A phenylalanine on a helix, with acidic side chains close by, marks this site on the regulator of ribonuclease activity B from Psychromonas ingrahamii. The binder is an 80-residue minibinder that meets it through its third helix and a long C-terminal loop.

Target sequence: MEKALSLEELLAEYREETEEIVEAILEDGSNPDAVYMIEHHLSCTDFDVLEKAAIACFKKGYEVTDPEECELEDGSIILSFDVTVEMNLDEEAIMEDIEKLVVLAQSFSIDYDGWGTYPEE

Starting binder: GNMTVAEFLALYSIEEIRENRVAFMFRFFKFLREQGISKEEAFETIEEELGEEYLEVLKKVFKNYWNFRGRFFPRRYRRR

Here is the predicted structure of the unmutated complex.
């Protein structure tokens, strides 16, 4: 039986992933001093649950996108929206948002799928 | 039968949309998906049937919130 990660263990994994993402962005030639649109991905299969989660994110002061349908590798369909934050590529600030969003996602029984951003010149 | 984009939008005043932006964005997405209408088709229809001024107001409500996922780093999986 696979053991569930504690919140602390999960956040440690996201911290490692965040370091990897930032490194990849800079290795791709992006400007380290630019302002980035950070996109945190949230998902589930239930439209009404996802809508409630998006509203909750917005009430907490986050901007949110409209949803999108995504096809997973196994062909199943999932619904997703992004929480967007404009900020410098600051790993600690990103991790502060990740913690808040992971906790929120758990409270709605939806998934936090990580984050990404756009290259900037 | 099928409801048009203009008929769907007639269910809401601009003030209602502005006050409940997130809920509207989600309901509009659901409508478009159920009708098989792309976002681009919807905006063309709005301009044609409701006018450029109306479309401009909706675009201001949407600002940077409309999802354009095809340009950037891939979506991360929850775990490796």
């Amino acid at each position: 039986m696979e053991k569930a990660l504690s919140l602390e263990e999960l956040l440690a994994e996201y911290r490692e992933e965040t370091e990897e993402i930032v490194e990849a962005i800079l290795e791709d030639g992006s400007n380290p001093d630019a302002v980035y649109m950070i996109e945190h991905h949230l998902s589930c299969t239930d439209f009404d649950v996802l809508e409630k989660a998006a509203i909750a994110c917005f009430k907490k002061g986050y901007e949110v996108t409209d949803p999108e349908e995504c096809e997973l590798e196994d062909g199943s369909i999932i619904l997703s929206f992004d929480v967007t934050v404009e900020m410098n590529l600051d790993e600690e600030a990103i991790m502060e948002d990740i913690e808040k969003l992971v906790v929120l996602a758990q409270s709605f029984s939806i998934d936090y799928d990580g984050w990404g951003t756009y290259p900037e010149e | 039968g099928n409801m048009t984009v203009a008929e769907f939008l007639a269910l809401y005043s601009i003030e209602e949309i502005r006050e409940n932006r997130v809920a509207f964005m989600f309901r509009f997405f659901k409508f478009l998906r159920e009708q098989g209408i792309s976002k681009e088709e919807a905006f063309e229809t709005i301009e044609e049937e409701l006018g450029e001024e109306y479309l401009e107001v909706l675009k201001k409500v949407f600002k940077n919130y409309w999802n354009f996922r095809g340009r950037f780093f891939p979506r991360r999986y929850r775990r490796r």

Nothing here is measured at the bench: every structure is predicted, and every outcome is a computed judgment of the modelled interface.

The first design carries p.Phe72Ser, removing a loop ring that lies against target Thr117, Tyr118 and Pro119. It scores level with the start, which remains the running best. Serine keeps only Pro119, but the binder shifts and gains hydrogen bonds elsewhere, perhaps compensating.

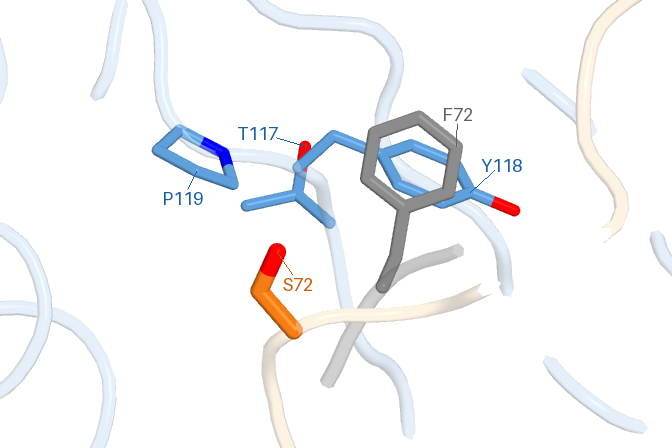
p.Phe72Ser beside target Thr117, Tyr118 and Pro119, with the old side chain gray, the new one orange and target residues blue. In every panel, a dashed line is a polar contact in that particular model; the text counts only contacts that most of the models share.

In p.Met25Gln/p.Arg78Lys, the helix 3 methionine starts against target Val64, Thr65 and Asp66, while the loop arginine grazes Tyr14 and Glu17. The calculation probably disfavors the pair. Gln25 hydrogen-bonds to target Asp66, and Lys78 pairs backbones with Glu71. Lost methionine packing may be the cost, though neither substitution is isolated.

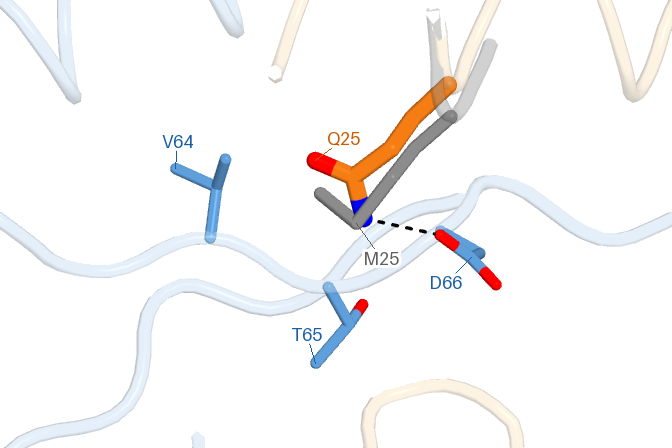
p.Met25Gln with target Val64, Thr65 and Asp66.

Next, p.Arg21Lys/p.Phe72Ser combines the same ring removal with a change to the helix 3 arginine that pairs with target Glu63. This scores above the start and becomes the running best. Lys21 keeps the salt bridge and adds packing against target Phe58; Ser72 has no stable partner. Since serine alone is neutral, the lysine likely makes the difference.

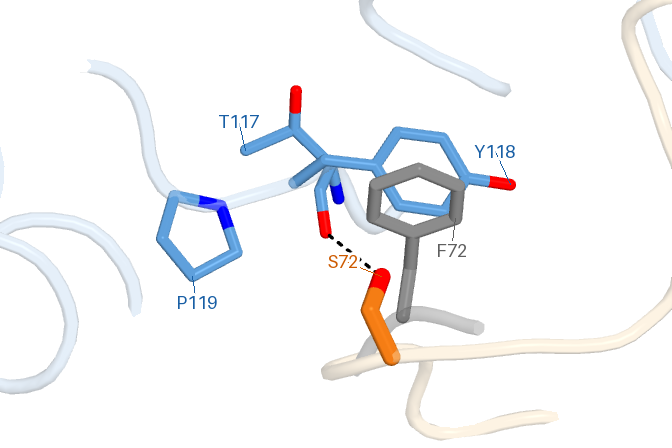
p.Phe72Ser with target Thr117, Tyr118 and Pro119.

With p.Arg33Met/p.Phe73Tyr, the contacts in question are a helix 3 salt bridge to target Glu69 and loop packing against Ile21. The result is computed to be unfavorable. Tyr73 reaches target Ala24, Ile25 and the Thr117 backbone, but Met33 only brushes Glu69, so the missing charge pair may contribute.

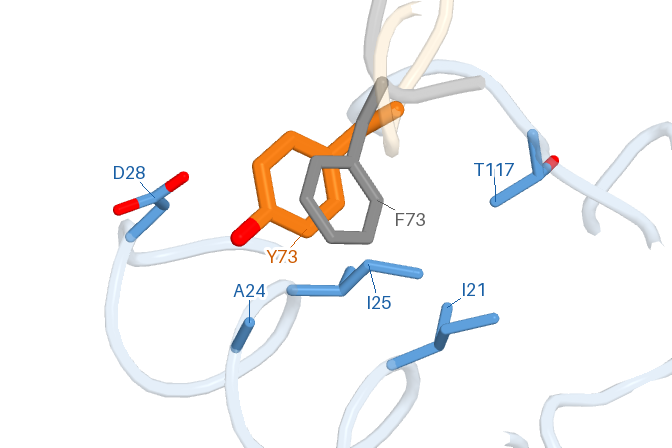
p.Phe73Tyr among target Ile21, Ala24, Ile25, Asp28 and Thr117.

Taken alone, p.Phe73Tyr adds a hydroxyl to the ring touching target Ile21. It scores below the running best. The ring relocates to target His41 and Asp113, bonding to the latter's backbone; in this background, the hydroxyl may draw it off the hydrophobic surface.

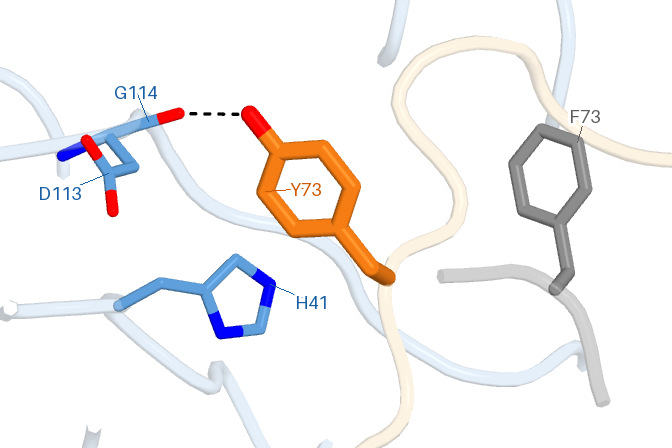
p.Phe73Tyr near target His41, Asp113 and Gly114, with the old binder overlaid on the new pose.

The design p.Phe68Met/p.Phe73Trp/p.Arg78Val changes that ring and two loop residues that skim the target, Phe68 at Glu39 and Arg78 at Glu17 and Asp113. The calculation is indifferent. Met68 finds target Tyr118 and Val78 finds His41, possibly offsetting a tryptophan that settles nowhere on the target.

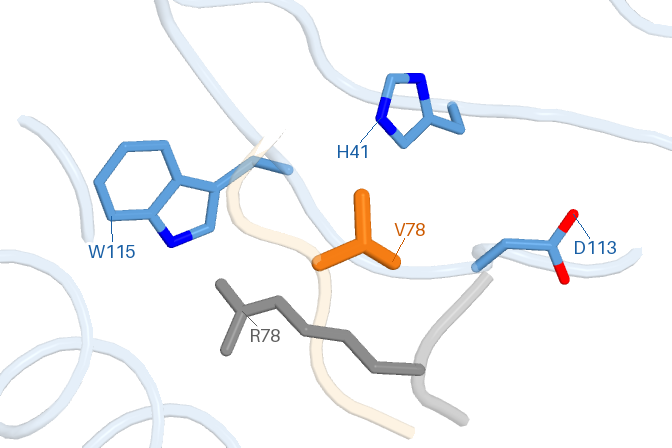
p.Arg78Val near target His41, Asp113 and Trp115, with the old binder overlaid on the new pose.

Then p.Lys63Pro replaces a loop lysine with no lasting target contact. It scores slightly above the running best and is carried forward. Proline has no partner either, so contacts do not explain the gain; the pose shifts, perhaps because the loop backbone is more restricted.

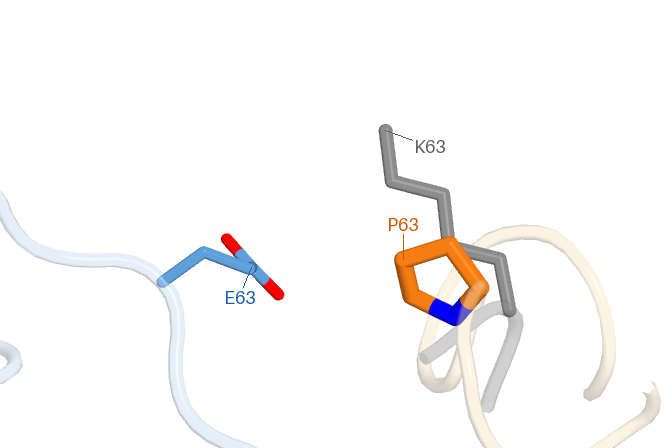
p.Lys63Pro and target Glu63.

In p.Met25Gln/p.Phe29Leu/p.Phe73Tyr, Met25 starts on target residues 64 to 66, and Phe29, a helical turn away, on Phe47, Leu79 and residues 67 to 69. Binder Phe73 by now rests on target Ile21, Ala24 and Ile25, backbone-bonded to Thr117. The trio is computed to be favorable and becomes the running best. Tyr73 keeps those contacts, Gln25 touches target Asp66, and Leu29 retains Phe47 and Pro67, while binder Lys30 gains a salt bridge to Asp48. No single substitution can take credit, but the tyrosine's effect seems to depend on its surroundings.

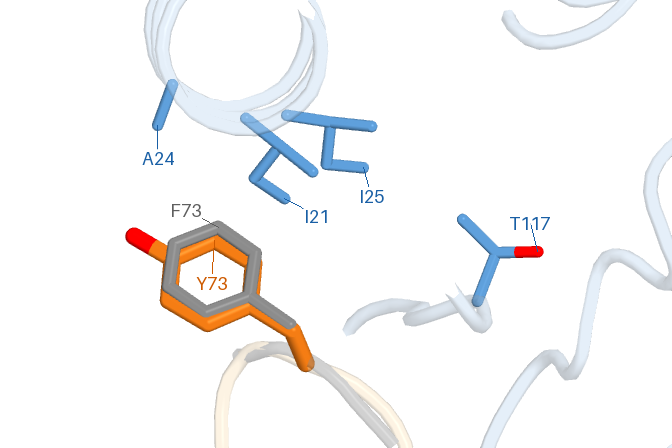
p.Phe73Tyr with target Ile21, Ala24, Ile25 and Thr117.

Near the C-terminus, p.Arg79Pro removes an arginine that lies against target Glu68 and pairs with its charge. The calculation strongly disfavors it. Proline touches target Leu72 instead, and binder Ser72 and Tyr73 lose contacts, suggesting that the arginine helps position the loop.

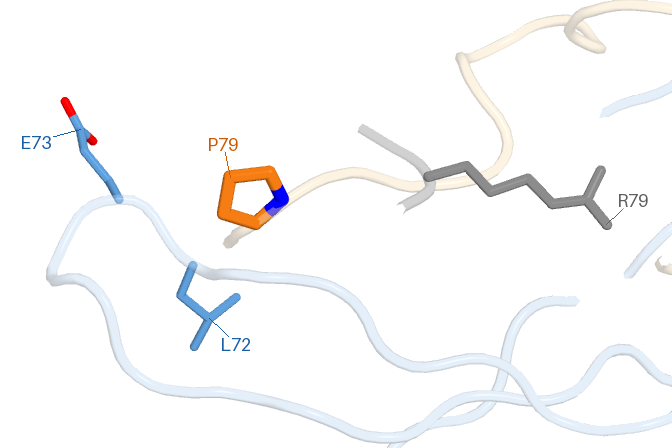
p.Arg79Pro near target Leu72 and Glu73, with the old binder overlaid on the new pose.

The pair p.Arg76Tyr/p.Arg79Asn replaces that same arginine and another that grazes target Asp113. It scores far below the running best. Tyr76 hydrogen-bonds to target Glu39 and His41, and Asn79 to the backbone of Asp113 and Trp115. These bonds apparently cannot repay a displaced tail, again missing Arg79's salt bridge.

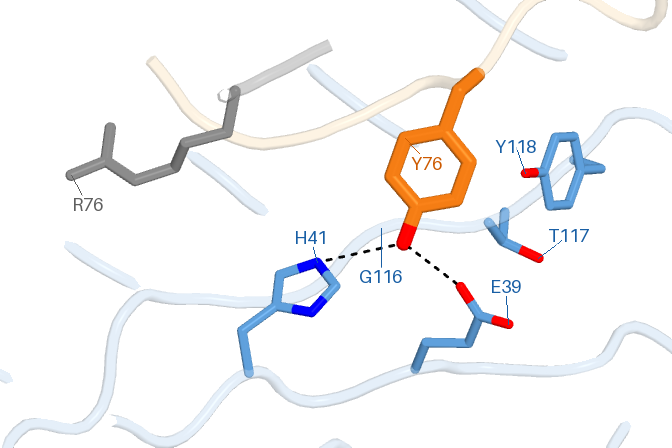
p.Arg76Tyr near target Glu39, His41 and Gly116 to Tyr118, with the old binder overlaid on the new pose.

At the chain's end, p.Arg80Lys alters the partner of target Glu71. This is computed to be unfavorable. Lysine contacts target Ile77 and the Glu69 backbone but drops the salt bridge, so positive charge alone seems insufficient.

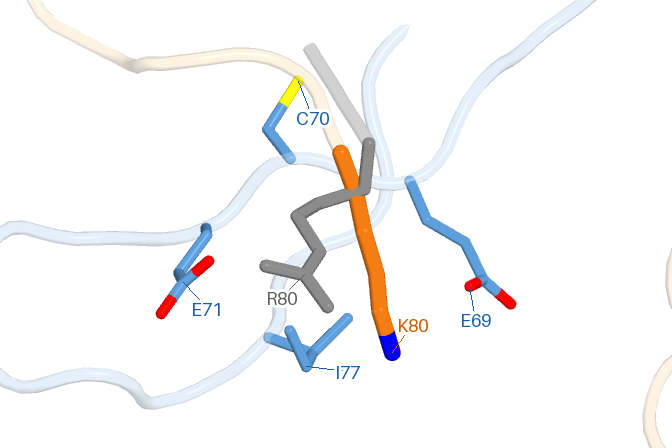
p.Arg80Lys with target Glu69, Cys70, Glu71 and Ile77.

In p.Lys30Arg/p.Val57Leu/p.Phe68Arg, only Lys30 has steady partners beforehand, target Phe47 and Asp48. The design roughly ties with the running best and is not kept. Arg30 preserves both contacts, and Leu57 on helix 5 makes none. Arg68 pairs with target Glu68, perhaps balancing contacts lost by binder Phe26 and Arg27.

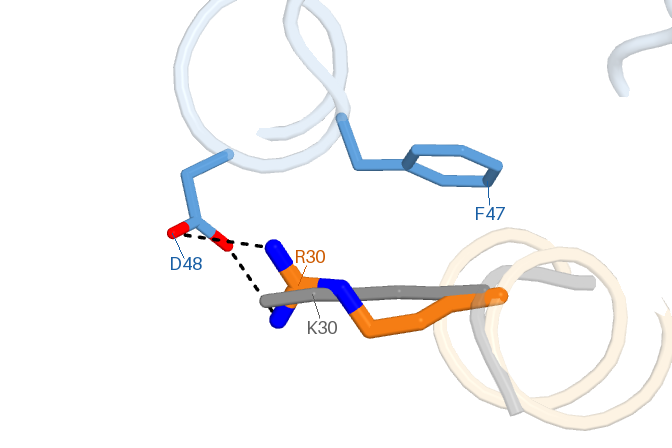
p.Lys30Arg with target Phe47 and Asp48.

The loop substitutions p.Pro74Gly/p.Arg78Glu affect a proline on target Ile21 and an arginine holding Glu71 by both backbone and charge. The calculation disfavors them. Gly74 makes only glancing contact, and Glu78 keeps just the backbone bond. Added flexibility and repulsion between acids are both plausible costs.

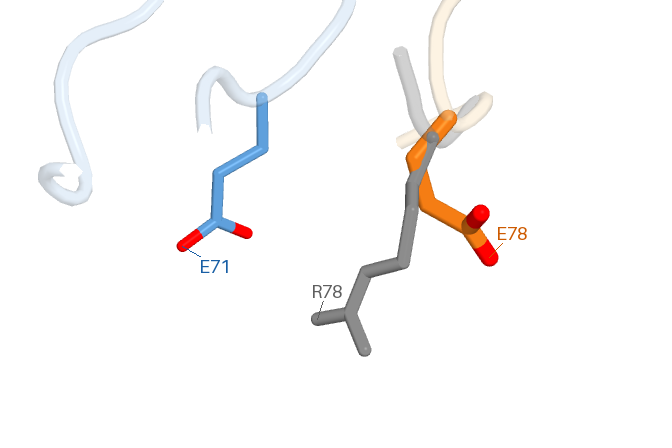
p.Arg78Glu and target Glu71.

Before p.Leu29Val/p.Phe62Tyr/p.Ser72Tyr, the leucine touches target Phe47 and Pro67, the loop phenylalanine Asp66, and the serine Glu39 and residues 116 to 118. The combination is computed to be highly unfavorable. Val29 trades target Phe47 for Asp66, while Tyr62 and Tyr72 add hydrogen bonds to Asp66 and His41, respectively. Lost hydrophobic cover or extra loop bulk could be responsible.

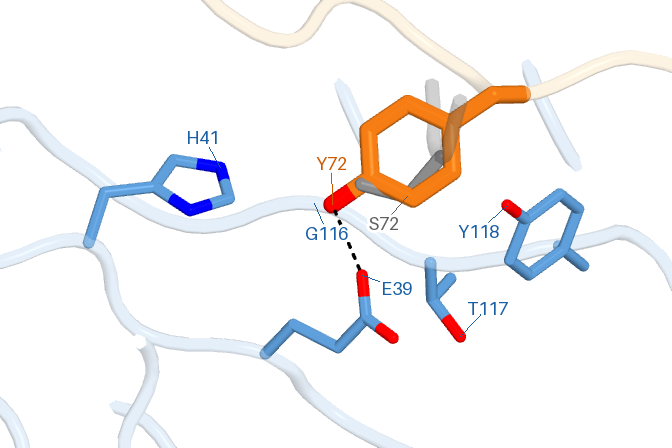
p.Ser72Tyr with target Glu39, His41 and Gly116 to Tyr118.

The design p.Tyr65Arg/p.Tyr73Met/p.Arg80Asn changes loop residues that engage, in order, target Asp66, the Ile21 patch and Glu71. It scores far below the running best. Arg65 turns to target Glu39 and Thr65, Met73 to His41 and Asp113, and Asn80 to Glu2. Losing several anchors together probably unseats the loop.

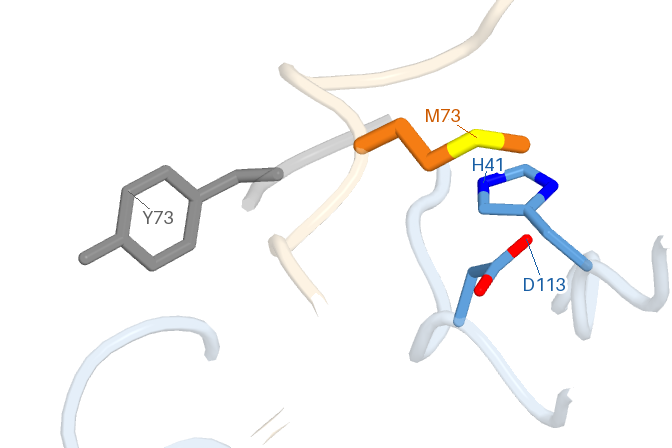
p.Tyr73Met near target His41 and Asp113, with the old binder overlaid on the new pose.

With p.Arg71Tyr, an aromatic ring replaces a loop arginine salt-bridged to target Glu68. The calculation heavily disfavors it. Tyrosine merely brushes target Thr117 and Tyr118, pointing to the lost charge pair as the likely cause.

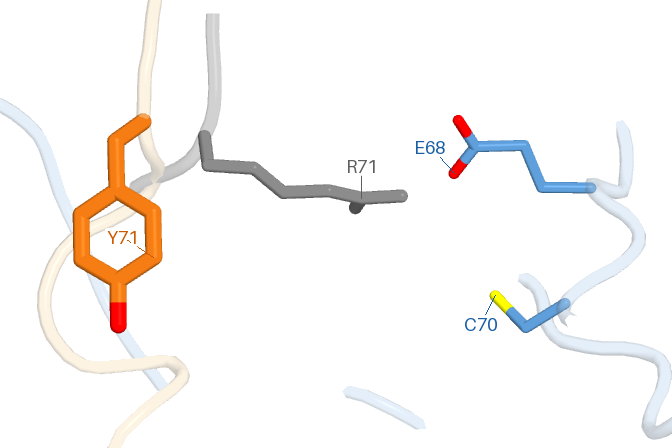
p.Arg71Tyr with target Glu68 and Cys70.

On helix 3, p.Arg27Tyr/p.Lys30Asn replaces the charged partners of target Glu51 and Asp48. This is computed to be very unfavorable. Tyr27 hardly reaches the target, and Asn30 keeps only its contact with Phe47. Both salt bridges disappear, a likely cost that cannot be divided between them.

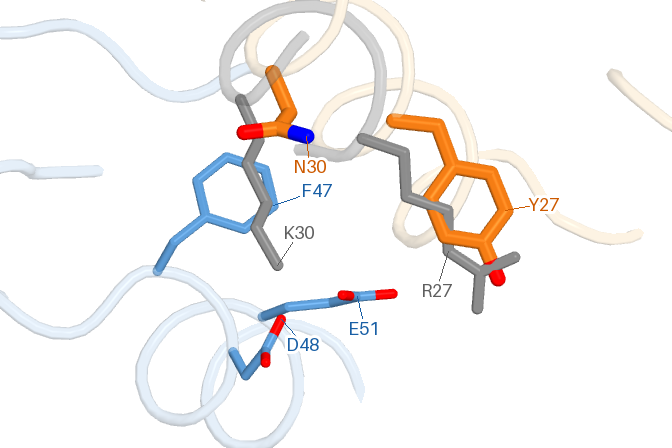
p.Arg27Tyr/p.Lys30Asn with target Phe47, Asp48 and Glu51.

The best design overall is p.Arg21Lys/p.Met25Gln/p.Phe29Leu/p.Lys63Pro/p.Phe72Ser/p.Phe73Tyr, which scores far above the start and has a confidently predicted interface.

Final binder: GNMTVAEFLALYSIEEIRENKVAFQFRFLKFLREQGISKEEAFETIEEELGEEYLEVLKKVFPNYWNFRGRSYPRRYRRR

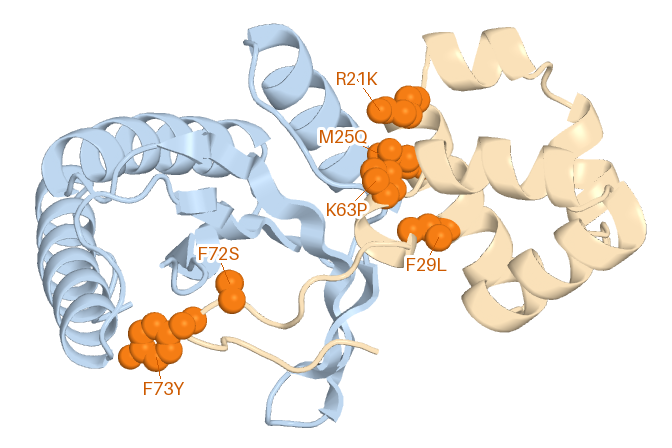
The final complex, with the target pale blue, the binder pale orange and side chains that differ from the start as orange spheres.

The predictions favor a hydrophobic helix face edged with positive charge. Binder Val22 covers target Ala54, Ile55, Phe58 and Val64; Phe26 sits among Leu50, Pro67, Leu79 and Phe81; and Leu29 meets Phe47. Around them, binder Arg27, Lys30 and Arg33 pair with target Glu51, Asp48 and Glu69, and lysine appears preferable to arginine at binder position 21.

In the binder's loop, they favor proline at 63, a small polar residue at 72, and an aromatic ring at 73 seated on target Ile21, Ala24 and Ile25, with binder Pro74 alongside. Tyrosine at 73 appears to suit only some backgrounds. Binder Arg71 and Arg79 serve target Glu68, while Arg78 and Arg80 serve Glu71. The changes to avoid, by these predictions, are those that strip away these salt bridges, even lysine at 80, or that pull the loop off its hydrophobic patch, even when new hydrogen bonds form elsewhere.